# Nanobody edits at the strand face of a DUF2188 domain

A tryptophan on a β-strand was the most distinctive residue of this site, which also held a tyrosine, a phenylalanine and several arginines. The target was a DUF2188 domain-containing protein from Caulobacterales, and the binder was a nanobody. Nothing was measured in the laboratory: all structures and effects on binding were computed.

Target sequence: MPTYRAYRLDADREFRSGVWIDARNDLDAVQRAEELCDPATPFVEVRKADRVIDEVDCEEVAEEKPSVSRSGSRGVA

Starting nanobody: QVQLVESGGGLVQAGDSLRLSCAASGRTDDVLGMGWFRQAPGKERERVASIELGNDKTDYADSVKGRFTISRDNAKRTLYLQMNTLKPEDTAVYYCAALDKYGRTYWGQGTQVTVSS

This is the structural model for those sequences.
Amino acid sequence: MPTYRAYRLDADREFRSGVWIDARNDLDAVQRAEELCDPATPFVEVRKADRVIDEVDCEEVAEEKPSVSRSGSRGVA
Amino acid sequence: QVQLVESGGGLVQAGDSLRLSCAASGRTDDVLGMGWFRQAPGKERERVASIELGNDKTDYADSVKGRFTISRDNAKRTLYLQMNTLKPEDTAVYYCAALDKYGRTYWGQGTQVTVSS
Repeated sequence: MPTYRAYRLDADREFRSGVWIDARNDLDAVQRAEELCDPATPFVEVRKADRVIDEVDCEEVAEEKPSVSRSGSRGVA
Repeated sequence: QVQLVESGGGLVQAGDSLRLSCAASGRTDDVLGMGWFRQAPGKERERVASIELGNDKTDYADSVKGRFTISRDNAKRTLYLQMNTLKPEDTAVYYCAALDKYGRTYWGQGTQVTVSS
């Protein structure tokens, strides 16, 4: 299984930490990098060797996985 | 430039424990993550355990969860792998690895671990 690298970036896009992730391909690597998102991590950069694959915006990831509870206008009765 | 030197490998019996060490030298202030990889004969190199140095978060391959523990001593610039309840399947050359803030990866020369039944 190919190994990718993921870097946690701060709000200034400076590298704060790095980790290896095991992924089947580039798409899977980005999906696994999204799992690294947390409140302290605004962005995650994914690389394979010297090539940048993608930069994950963790705010967008949080918006795509909202709480299961529903409120407001979305579920108008 | 970062140099990594592993030690602590050897021949042990199934069920035994071993502790691997990895001494880091050079530009170690630029290191953002460290880990252990292993390669058995005829197999691809696989990640065993990793630690992020900014937040000390750890991660393990499923095959070693609950048996292996990665840790570090920042003052000594040393990474450790405590391997408990060793199995013949853990037989491999173990490599220390580091990632720096410039996107470079560094590897040690490896240390052999052999687990007999």

Numbering ran sequentially along each chain, without an antibody scheme. Each design was built on and compared with the reference, the best design so far.

## 1. G35R

Gly35 in CDR1 only grazed target Trp20. I would call G35R a heavy loser for predicted binding. No reliable bound arrangement emerged, possibly because a long, charged arginine could not fit beside the indole ring.

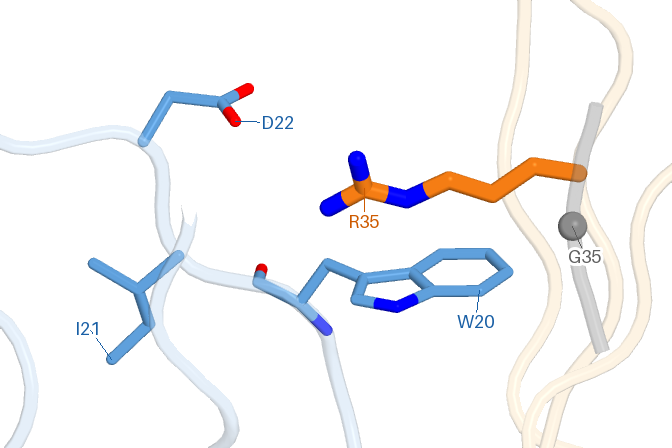
G35R near target Trp20, Ile21 and Asp22, with the old side chain gray, the new one orange and target residues blue. Dashes in these pictures mark polar contacts in a single prediction; only those that persist from model to model count as bonds in the text.

## 2. R104T

Arg104 in CDR3 made marginal contact with target Arg5. With R104T, predicted binding improved, and this design became the reference. Thr104 had no stable target contact, so the benefit probably came from removing a positive charge near another.

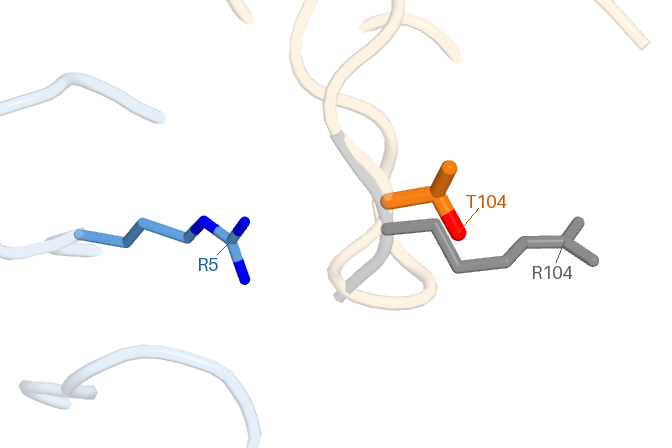
R104T beside target Arg5.

## 3. L32N and E52H

Leu32 in CDR1 lay against target Tyr7, Phe15 and Ser17 and shared a backbone hydrogen bond with Gly18. Glu52 in CDR2 formed a salt bridge with target Arg8, hydrogen-bonded to Ser17 and touched Val19. The binder carrying L32N and E52H was predicted to underperform the reference by far. It could not be placed with confidence, and this design alone could not separate the cost of losing a hydrophobic side chain from that of losing a charge.

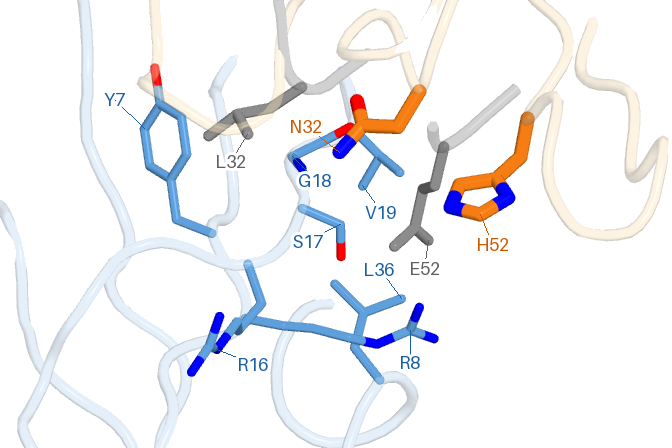
L32N and E52H among target Tyr7, Arg8, Ser17, Gly18 and Val19.

## 4. E52H

E52H alone replaced the glutamate paired with target Arg8. The modelled interaction lost much of its strength. Again no dependable complex formed, suggesting that a mostly neutral histidine could not substitute for the carboxylate.

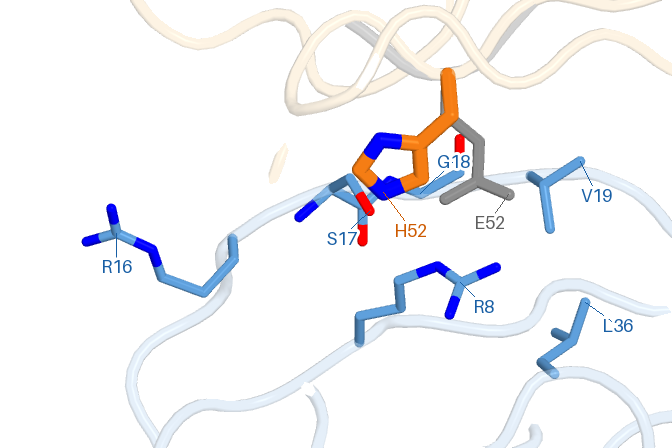
E52H laid onto the earlier design's pose, with target Arg8, Ser17 and Val19.

## 5. G33Y

Gly33 in CDR1 lightly brushed target Gly18 and Trp20. G33Y gave a far worse predicted binder. Its position on the target was uncertain; the aromatic ring was probably too large to sit so close to the strand.

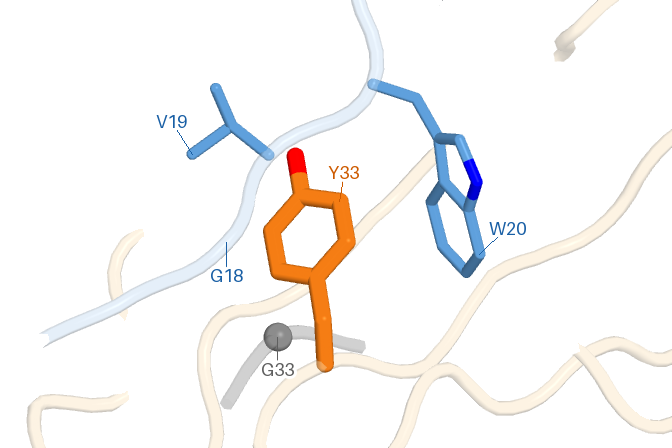
G33Y near target Gly18, Val19 and Trp20.

## 6. L32T

L32T shortened the CDR1 leucine that rested on target Tyr7, Phe15 and Ser17. Checked in silico, it looked like a major downgrade. Thr32 touched Ser17 and hydrogen-bonded to the Gly18 backbone but missed the aromatic rings, while binder Thr105 left target Trp20. Threonine presumably lacked the necessary hydrophobic reach.

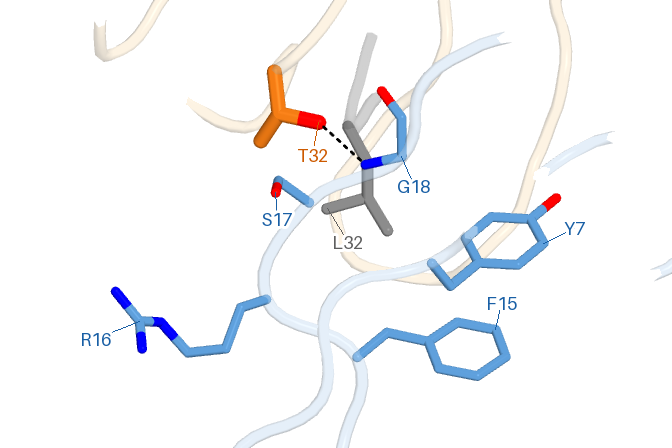
L32T with target Tyr7, Phe15, Ser17 and Gly18.

## 7. G103T

Gly103 in CDR3 hydrogen-bonded through its backbone to target Arg5 and Tyr7. I would count G103T a predicted winner, and it was carried forward. Thr103 kept the Arg5 bond and nestled against target Tyr7, Phe15 and Arg47. Binder Leu32 also reached target Arg16, and framework Phe37 reached target Thr3. The added packing apparently outweighed the loss of backbone bonds to Tyr7, and of contacts from binder Lys101 to Phe15 and binder Thr105 to Trp20.

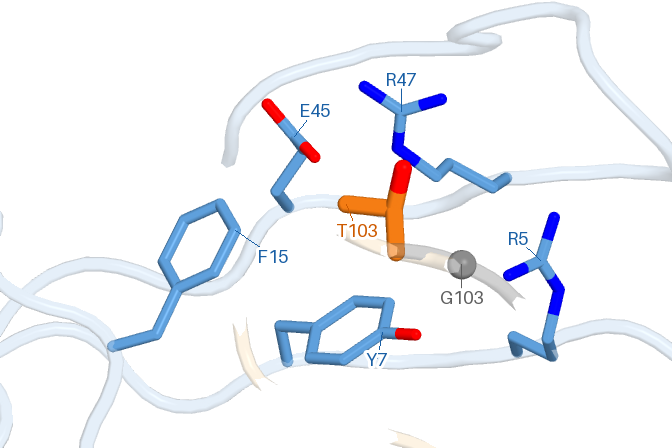
G103T with target Arg5, Tyr7, Phe15 and Arg47.

## 8. L32Y and D100Y

Binder Leu32 now touched target Tyr7, Phe15, Arg16 and Ser17, whereas Asp100 in CDR3 scarcely reached Tyr7. When L32Y and D100Y were combined, computed binding worsened. Tyr100 made a backbone hydrogen bond to Tyr7, but Tyr32 lost contact with that ring, and binder Thr103 lost its packing. New contacts from binder Lys101, Thr104 and Thr105 seemingly did not compensate. Neither edit could be blamed individually.

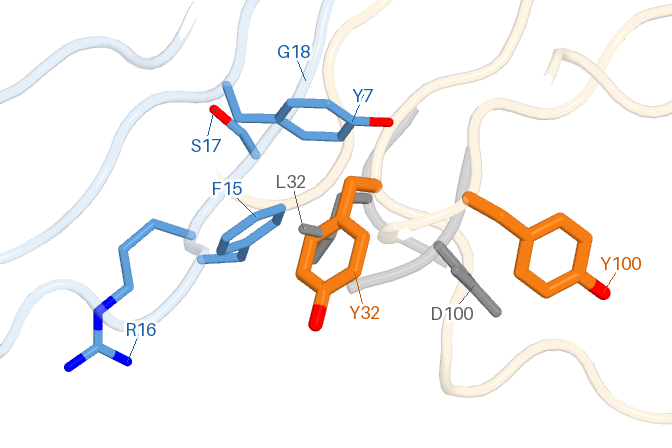
L32Y and D100Y near target Tyr7, Phe15, Arg16 and Ser17.

## 9. G54W

Gly54 in CDR2 had no persistent contact with the target. The binder carrying G54W roughly matched the reference in predicted binding, and the edit was not kept. Trp54 spread over target Arg8, Ser17, Asp38, Ala40 and Thr41, while binder Leu32 lost its backbone bond to Gly18. The extra surface at this edge appeared to offer little net benefit.

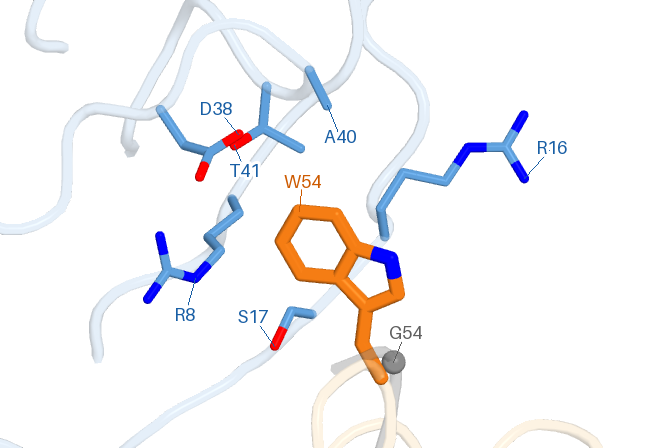
G54W with target Arg8, Ser17, Asp38, Ala40 and Thr41.

## 10. L32F

L32F put an aromatic ring in place of the leucine lying against target Tyr7 and Phe15 to Ser17. The predicted interaction weakened sharply. Phe32 kept those neighbours and touched Gly18, but lost the backbone bond to it. That bond had also disappeared in design 9 without a net penalty, so the contacts did not explain the size of the drop.

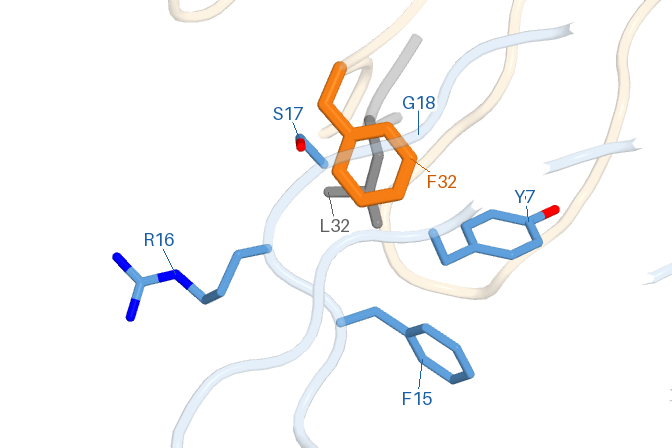
L32F with target Tyr7 and Phe15 to Gly18.

## 11. M34D

Met34 in CDR1 sat at the fringe of target Trp20. M34D yielded a worse binder in the prediction. Asp34 was equally peripheral, leaving no explanation in the contacts. This position usually points into a nanobody's core, where a charge might unsettle the loop.

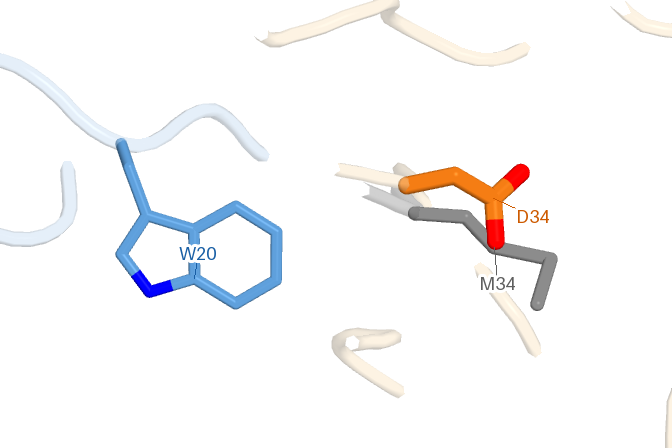
M34D near target Trp20.

## 12. G33A

G33A added a methyl group where the binder's glycine had skimmed target Gly18 and Trp20. In silico it looked about even, and the reference stayed. Ala33 pressed against both residues, a gain perhaps offset by binder Leu32 losing its Gly18 bond and binder Leu99 leaving target Val19.

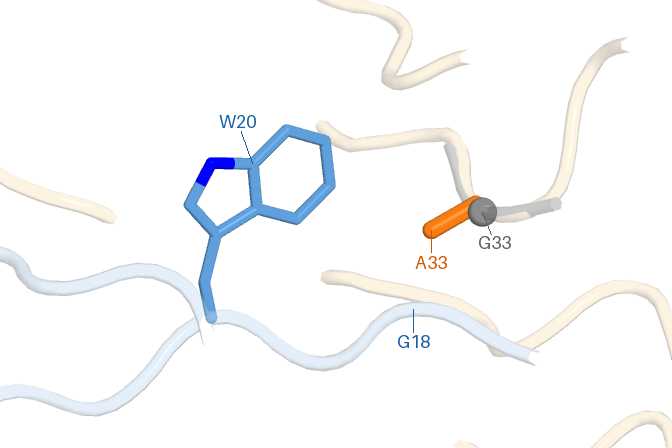
G33A beside target Gly18 and Trp20.

## 13. G33S and L99M

G33S altered the same glycine, and L99M replaced a CDR3 leucine that contacted target Arg5, Gly18, Val19 and Trp20. I would judge the pair a winner for predicted binding, and both edits entered the reference. Ser33 hydrogen-bonded to the Gly18 backbone, and Met99 added target Tyr7 to the leucine's partners. Binder Leu32 gave up its Gly18 bond and its contacts with Phe15 and Arg16. The replacement hydrogen bond, methionine's flexible reach or both may have helped; neither edit was tested alone.

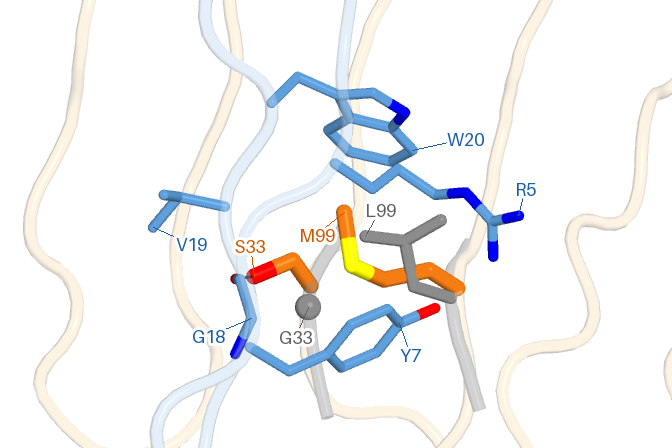
G33S and L99M with target Arg5, Tyr7 and Gly18 to Trp20.

## 14. M99D

Binder Met99 spanned target Arg5, Tyr7 and Gly18 to Trp20. The predicted consequence of M99D was much poorer binding. Asp99 formed a salt bridge with Arg5 and a hydrogen bond with Tyr7, and still touched Trp20, but no longer reached Gly18 or Val19. Stripping water from a carboxylate in this largely nonpolar spot probably cost more than the polar bonds returned.

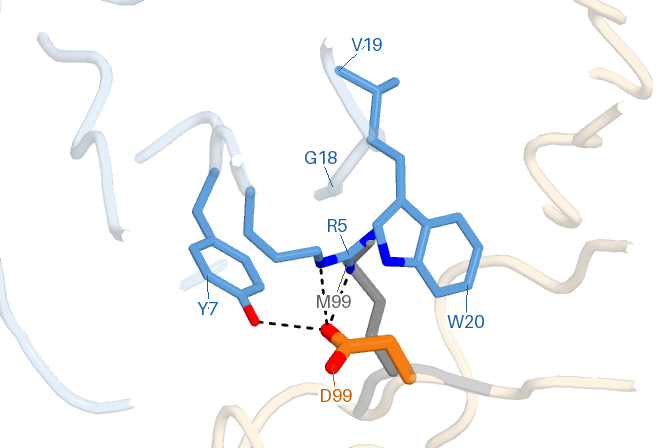
M99D with target Arg5, Tyr7 and Gly18 to Trp20.

## 15. M99E and T103G

M99E placed a longer acid at the methionine's site, and T103G removed the side chain resting on target Tyr7, Phe15 and Arg47. This binder was expected to fall far short of the reference. No trustworthy bound structure was obtained. Buried charge and lost packing were both plausible causes, consistent with designs 14 and 7, but their shares were unknown.

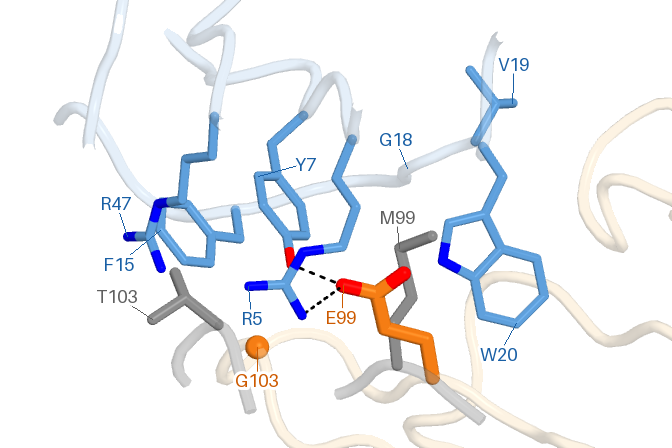
M99E and T103G among target Arg5, Tyr7, Phe15, Trp20 and Arg47.

## 16. A97V

Ala97, at the base of CDR3, touched target Trp20. With A97V, the modelled interaction kept about the same strength, and the edit was not retained. Val97 stayed on Trp20, binder Ser33 joined it there, and binder Leu32 regained target Arg16. The position seemed to tolerate a little more bulk without rewarding it.

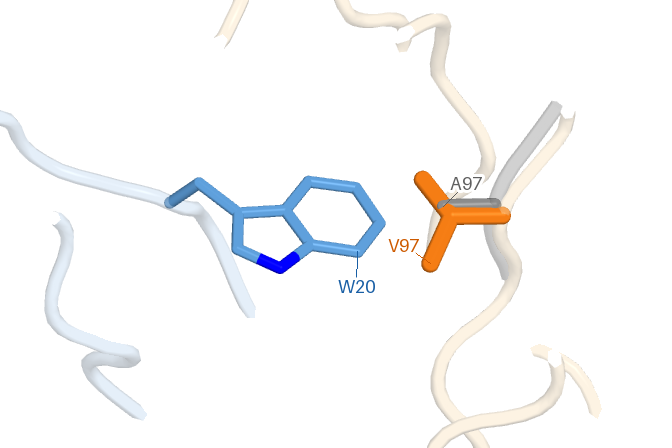
A97V beside target Trp20.

## 17. T103W

Binder Thr103 lay against target Tyr7, Phe15 and Arg47, with its backbone bonded to Arg5. T103W produced a far worse predicted binder. Trp103 preserved these contacts and added packing against target Arg5 and Glu45, so the contacts did not account for the result. The large ring may have strained the loop.

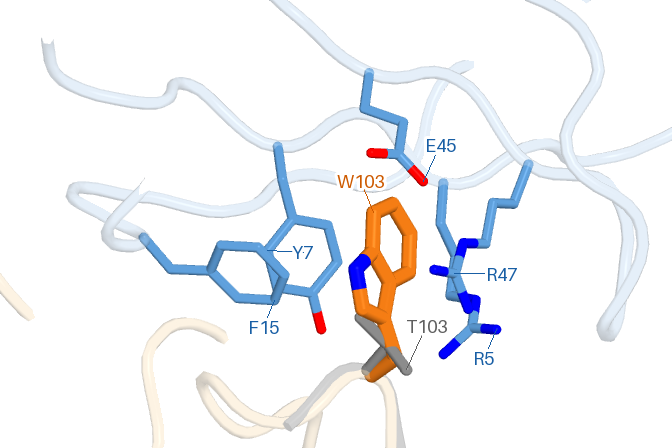
T103W with target Arg5, Tyr7, Phe15, Glu45 and Arg47.

## The final design and the target's preferences

Design 13 was the best overall. It carried G33S, L99M, G103T and R104T, had a confidently modelled interface, and was predicted to bind far better than the starting nanobody.

Final sequence: QVQLVESGGGLVQAGDSLRLSCAASGRTDDVLSMGWFRQAPGKERERVASIELGNDKTDYADSVKGRFTISRDNAKRTLYLQMNTLKPEDTAVYYCAAMDKYTTTYWGQGTQVTVSS

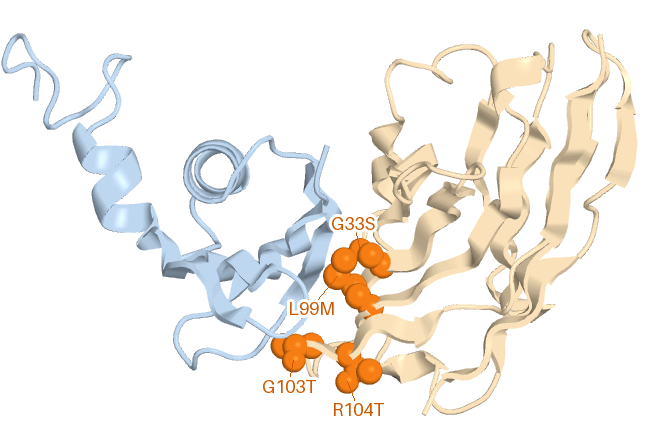
The final complex, with the target pale blue, the binder pale orange and side chains that differ from the start as orange spheres.

The predictions favored a binder that surrounded target Trp20 with Phe37, Arg47, Ser50, a small residue at 97 and a flexible hydrophobic one at 99. They preferred leucine at 32 and a compact threonine at 103 against target Tyr7, and a small residue at 33, serine in the best design, beside the Gly18 backbone. Binder Glu52 supplied the acid for target Arg8, while binder Arg47, never edited, paired with target Asp22. Neutral threonine was preferred to arginine at 104, near target Arg5.

The predictions argued against bulky residues at binder positions 33, 35 and 103, acids at 34 and 99, histidine at 52, and polar or aromatic replacements for Leu32. On this surface, they favored side chains of fitting size and polarity over those that simply touched more of the target.